Designing a minibinder for a Sordariales SH3 domain-containing protein

A surface that mixes aromatic rings, small polar groups and charges poses a chemical problem: a binder must cover nonpolar atoms while making up for the hydrogen bonds that polar atoms lose with water. Here that surface lies on the strands and loops of an SH3 domain-containing protein from Sordariales, and the binder is an 84-residue helical miniprotein. All structures and binding effects described are computed, not measured.

Target sequence: MKLAPTITFAALLAPGSSAAVSDTRQADKVCSVSGTSSYVNCRAGPGRDYATVRGVQPAQQFSVQCMRDGEAIDGEKAWGYIPAWHCWLAMRWTDLGCKRALETCST

Starting binder: QNLEALLEKVKNSSPAEVVGEIYQLIKNADIEKMSREDLELMLRVLEEFRDKLKKDIKEAGNSDIKESLRVVEKKIAELKRALQ

Structure prediction before any mutation:
Amino acid sequence: MKLAPTITFAALLAPGSSAAVSDTRQADKVCSVSGTSSYVNCRAGPGRDYATVRGVQPAQQFSVQCMRDGEAIDGEKAWGYIPAWHCWLAMRWTDLGCKRALETCST
Amino acid sequence: QNLEALLEKVKNSSPAEVVGEIYQLIKNADIEKMSREDLELMLRVLEEFRDKLKKDIKEAGNSDIKESLRVVEKKIAELKRALQ
Repeated sequence: MKLAPTITFAALLAPGSSAAVSDTRQADKVCSVSGTSSYVNCRAGPGRDYATVRGVQPAQQFSVQCMRDGEAIDGEKAWGYIPAWHCWLAMRWTDLGCKRALETCST
Repeated sequence: QNLEALLEKVKNSSPAEVVGEIYQLIKNADIEKMSREDLELMLRVLEEFRDKLKKDIKEAGNSDIKESLRVVEKKIAELKRALQ
């Protein structure tokens, strides 16, 4: 009764592809500004040379989609992308949990 | 839509909520083509924003808020010269 070959052929093709598409972006991480009592700039790119898009207040919550390295701020190179505002925030100023399990931006 | 609406928004919002619009105003304004009335309104907008920044800096200003203050004060001086 080694009919498994039939199932093996079909089963291997379908699930993997769907799971890869379900590679829906990691759910955005809810973070907050920490370590400062004044606002921090959210910028058009991951560095202080990029134009300010808006400010973010201490304890204000926001969703971070991914992170990438940019200009180091106090030794922290990671910058988080906030899709709601289309801007980058230095993760020097995020709560400590913000970076945990956060994916790297593909671009 | 206009400088009067922005002035009201600056009065009623935190600096963080409006700093992006202030930067866009500074970037996009053509002082040489603006009426005196609009130059005076822009000056009032920037002075209101600057005053709010100064209050926030007293508690613990970081480099971002200090840079915003420097940018705004430079433009205020430029507007005052244009209005002389």

Each variant is made by editing the best design so far.

1. Q: Is the N62E variant predicted to bind more tightly than the starting design?
A: No, about as tightly, so the edit is not kept. In a binder loop, N62 hydrogen-bonds to target T36 and the Y39 backbone. Glutamate finds no lasting partner, but binder E59 gains hydrogen bonds to target T36 and the S37 backbone, which may compensate.

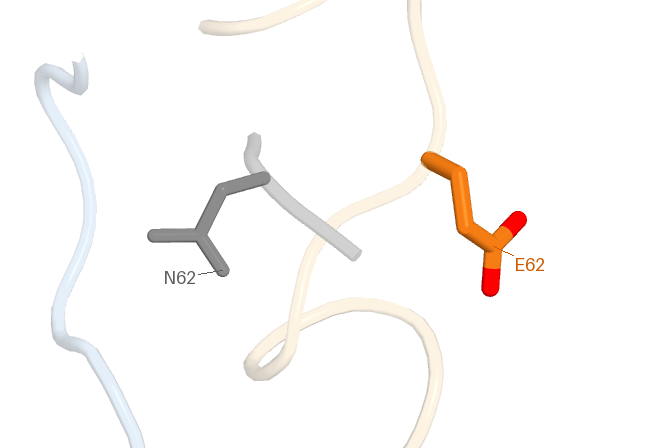
N62E with the old binder laid onto the new pose, old side chain gray and new orange; target residues, blue in close-ups, are too distant to appear. Each close-up shows one of several predicted models, with close polar atoms joined by dashes; the text follows the consensus of the predictions, so the two can differ.

2. Q: Does D64G improve the modelled fit to the target?
A: No, predicted binding worsens greatly. On binder helix 4, D64 rests against target V40 and N41, hydrogen-bonds to the N41 backbone and forms a salt bridge with R43. The variant cannot be placed reliably; glycine probably forfeits the side-chain contacts and may loosen the helix.

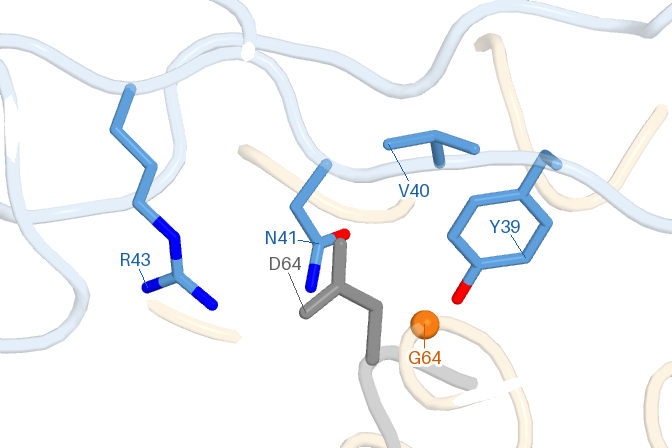
D64G beside target Y39, V40, N41 and R43.

3. Q: Is predicted binding preserved, improved or reduced following V19L+Y23L?
A: Reduced. On binder helix 2, V19 lies against target Y39, T52 and R54, while binder Y23 touches the same threonine. Leucine may be too bulky at position 19, but the variant's placement is uncertain and neither edit can be blamed alone.

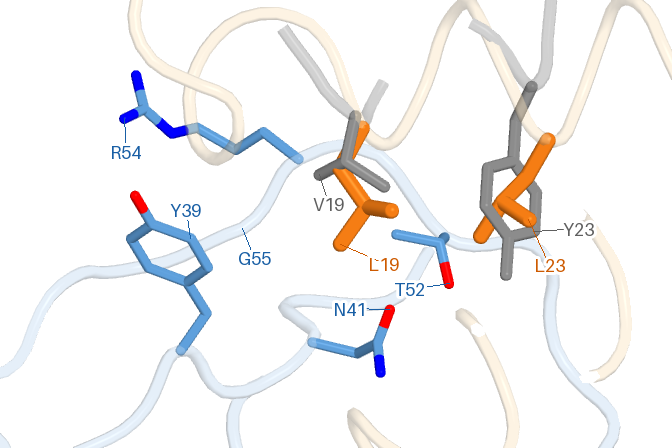
V19L+Y23L near target Y39, T52 and R54.

4. Q: Is the L53Y+S63E variant expected to bind more tightly than the best design so far?
A: No, far less tightly. L53, on binder helix 3, meets target Y39, and S63, in a binder loop, grazes target R48. No dependable complex emerges. Tyrosine could crowd the target's ring, though its effect cannot be separated from that of the added charge.

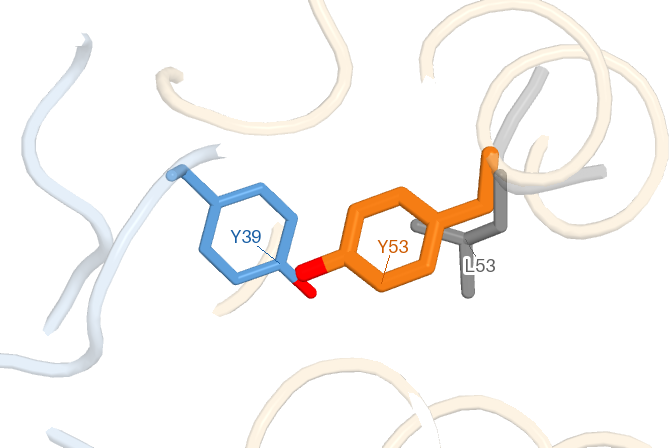
L53Y beside target Y39, with the variant laid onto the earlier pose.

5. Q: Does Y23S improve complementarity at the modelled interface?
A: Yes, predicted binding improves greatly, and the edit is carried forward. Tyrosine only leans on target T52, whereas serine keeps that contact and hydrogen-bonds to its backbone. A short polar group seems to suit this strand, even though hydrogen bonds from binder S14 and S68 to target Q57 and Y39, respectively, disappear.

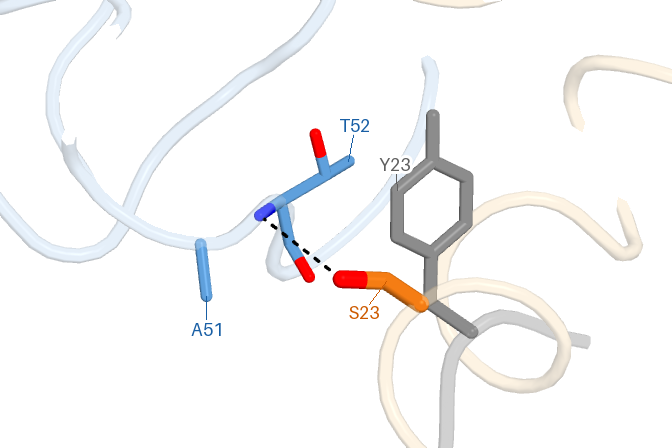
Y23S beside target A51 and T52.

6. Q: Does V19N preserve, improve or reduce predicted binding?
A: It reduces it sharply. Asparagine still touches target T52 and adds a hydrogen bond to N41, but gives up valine's packing against Y39 and R54. The new bond probably cannot repay the cost of taking an amide out of water.

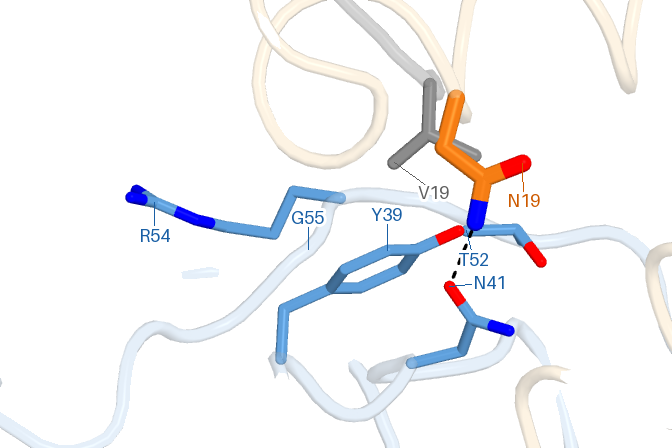
V19N among target Y39, N41, T52 and R54.

7. Q: Is the V19N+I65E variant predicted to bind more tightly than the best design so far?
A: No, much less tightly. Binder V19 and I65, the latter on helix 4, both contact target Y39, and the isoleucine also meets target S38. Polar replacements plausibly deprive the ring of nonpolar cover, but no reliable pose shows this, and the share due to I65E is unknown.

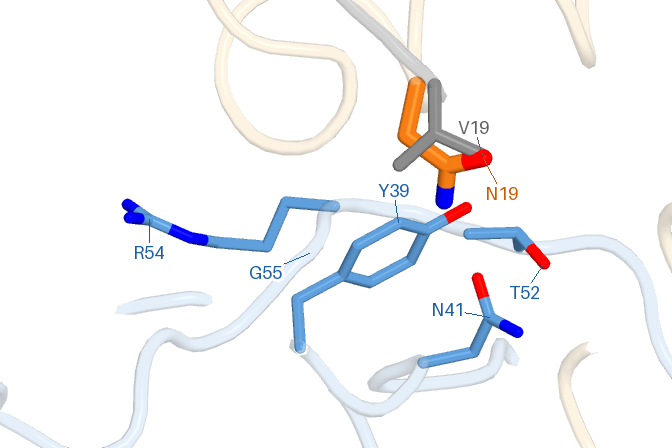
V19N near target Y39, N41 and R54, with the variant laid onto the earlier pose.

8. Q: Does S63G improve the computed fit at the interface?
A: No, predicted binding worsens. Binder S63 now brushes target R48, I73 and W93, and glycine makes no stable contact. Such faint contacts hardly explain the loss; a more flexible loop is one possibility.

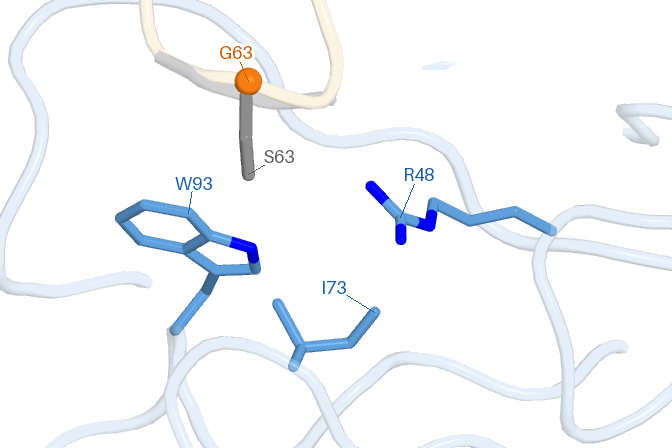
S63G near target R48, I73 and W93.

9. Q: Is modelled binding preserved, improved or reduced following N62K?
A: Greatly reduced. Binder N62 hydrogen-bonds to target T36 and the Y39 backbone and now also rests on W93. The lysine variant has no trustworthy placement. Since glutamate is tolerated in the starting design, positive charge may matter more than the lost bonds.

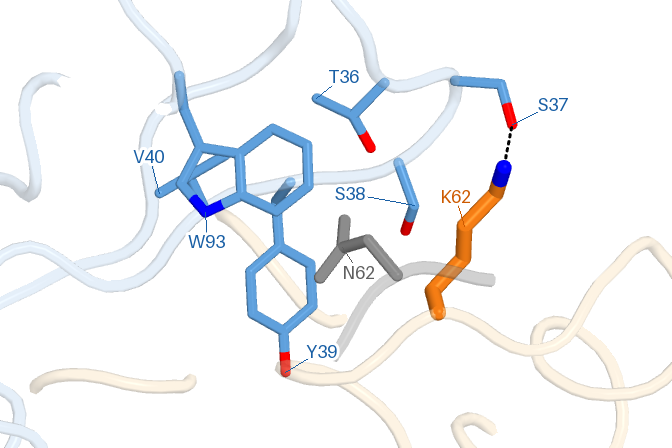
N62K near target T36, Y39 and W93.

10. Q: Is the V19Q variant expected to hold the target more tightly than the best design so far does?
A: No, far less tightly. Valine's contacts with target Y39, T52 and R54 give way to an uncertain pose. Glutamine, like asparagine, brings an amide to a place that appears to prefer hydrocarbon.

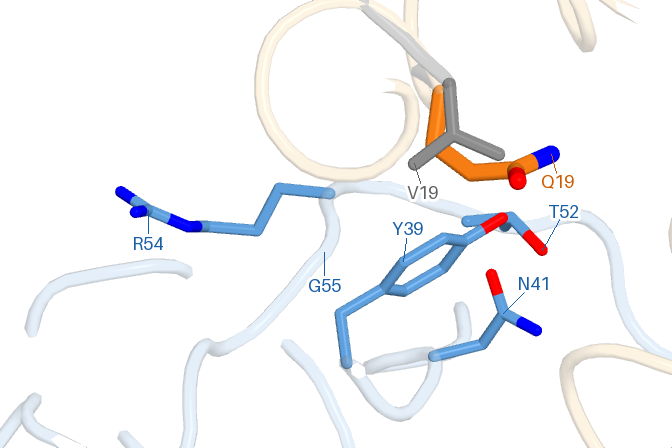
V19Q near target Y39, T52 and R54, with the variant laid onto the earlier pose.

11. Q: Does V19I improve modelled complementarity with the target?
A: No, predicted binding worsens. Isoleucine meets target Y39, T52 and R54 just as valine does, so the contacts leave the result unexplained. There may be little room for an extra carbon.

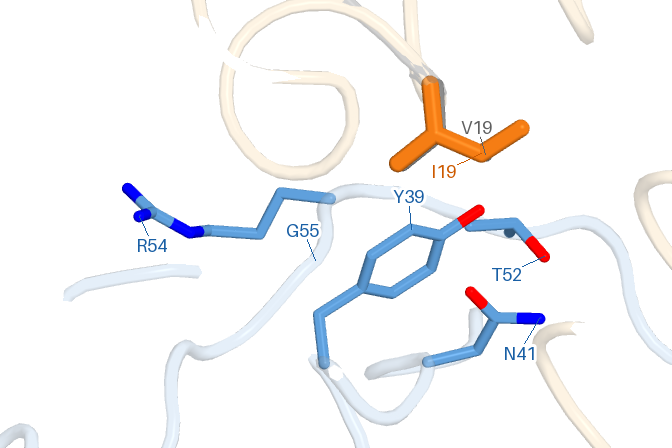
V19I among target Y39, T52 and R54.

12. Q: Is predicted binding preserved, improved or reduced following I65A+S68D?
A: Improved, and both helix 4 edits are kept. Alanine retains contact with target Y39 but not S38. Aspartate keeps serine's hydrogen bond to target N41 and also bonds to and lies against Y39. Binder E59 gains a hydrogen bond to target S37, while binder V19 and S23 lose their hold on target T52. The carboxylate's ability to accept several hydrogen bonds may help, but neither edit is tested alone.

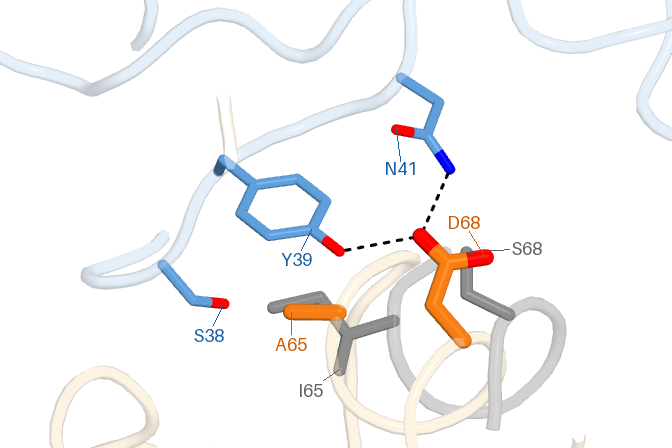
I65A+S68D beside target S38, Y39 and N41.

13. Q: In this new setting, is the V19N variant predicted to bind more tightly than the best design so far?
A: No, less tightly. Asparagine now preserves valine's packing against target Y39 and R54 and adds hydrogen bonds to N41 and the G55 backbone, while binder E59 loses its bond to target S37. Burying the amide again seems to cost more than it returns.

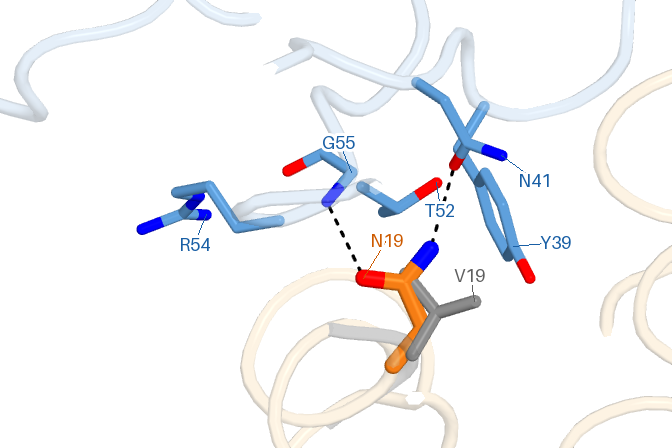
V19N among target Y39, N41, R54 and G55.

14. Q: Does S23H+D64S improve the modelled fit?
A: No, predicted binding worsens greatly. Histidine touches and hydrogen-bonds to target T52, which binder S23 only skims. Binder S64 keeps contact with target V40 and the bond to the N41 backbone, but loses aspartate's N41 packing and R43 salt bridge. Hydrogen bonds gained elsewhere, to target Q57 and S37, do not rescue it. The D64G result suggests that losing aspartate matters, though histidine may contribute.

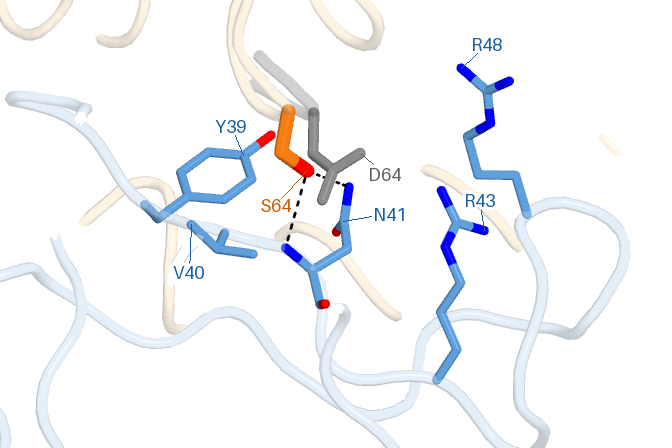
D64S near target V40, N41 and R43.

15. Q: Is computed binding preserved, improved or reduced following A16V?
A: Greatly improved, and the edit is carried forward. On binder helix 2, valine keeps alanine's packing against target Y39, G55 and Q57 and reaches V56, probably filling spare space, although the backbone hydrogen bond with G55 goes. Binder S23 regains its hold on target T52, and binder K27 bonds to the target D49 backbone. Meanwhile, binder V19 leaves target R54, and binder D64 loses its salt bridge to target R43.

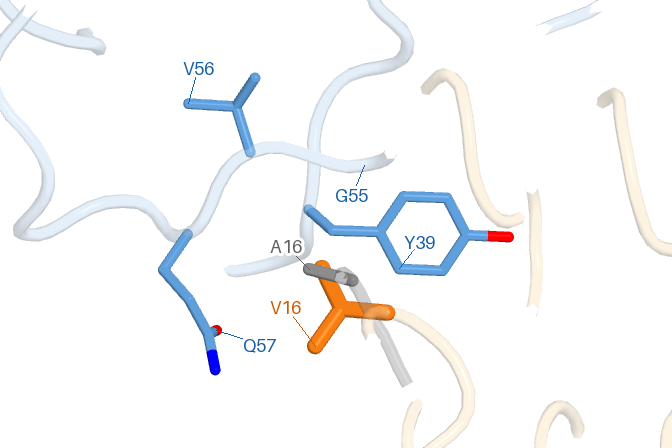
A16V beside target Y39, G55, V56 and Q57.

16. Q: Is the S23G variant predicted to bind more tightly than the best design so far?
A: No, less tightly. Glycine loses serine's packing against target T52 and the hydrogen bond to its backbone, and binder K27 loses its bond to target D49. Serine's advantage thus appears to involve its hydroxyl as well as its small size.

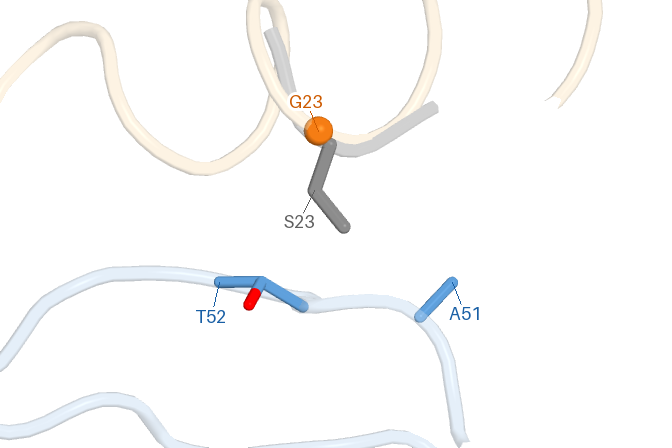
S23G beside target A51 and T52.

The best design overall carries A16V+Y23S+I65A+S68D and is predicted to bind far better than the start, with a confidently modelled interface.

Final binder: QNLEALLEKVKNSSPVEVVGEISQLIKNADIEKMSREDLELMLRVLEEFRDKLKKDIKEAGNSDAKEDLRVVEKKIAELKRALQ

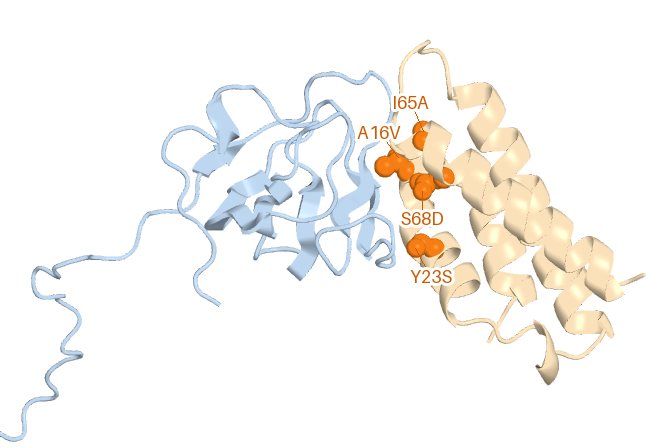
The final complex, with the target pale blue, the binder pale orange and side chains that differ from the start as orange spheres.

The predictions favor a binder that surrounds target Y39 with modestly sized nonpolar side chains: valine at 16 and 19, leucine at 53 and, alongside D68, alanine at 65. Around this center they favor short polar groups. Binder S23 bonds to the target T52 backbone, binder D64 to the target N41 backbone, and binder D68 to target Y39 and N41, with a salt bridge to R43. Farther out, binder E59 engages target T36, S37 and S38, and binder E67 pairs with target R48.

The predictions disfavor amides or extra bulk at binder position 19, lysine at 62, and glycine at 23, 63 or 64. Tyrosine at 53, serine at 64 and glutamate at 65 are suspect, though each is seen only with another edit.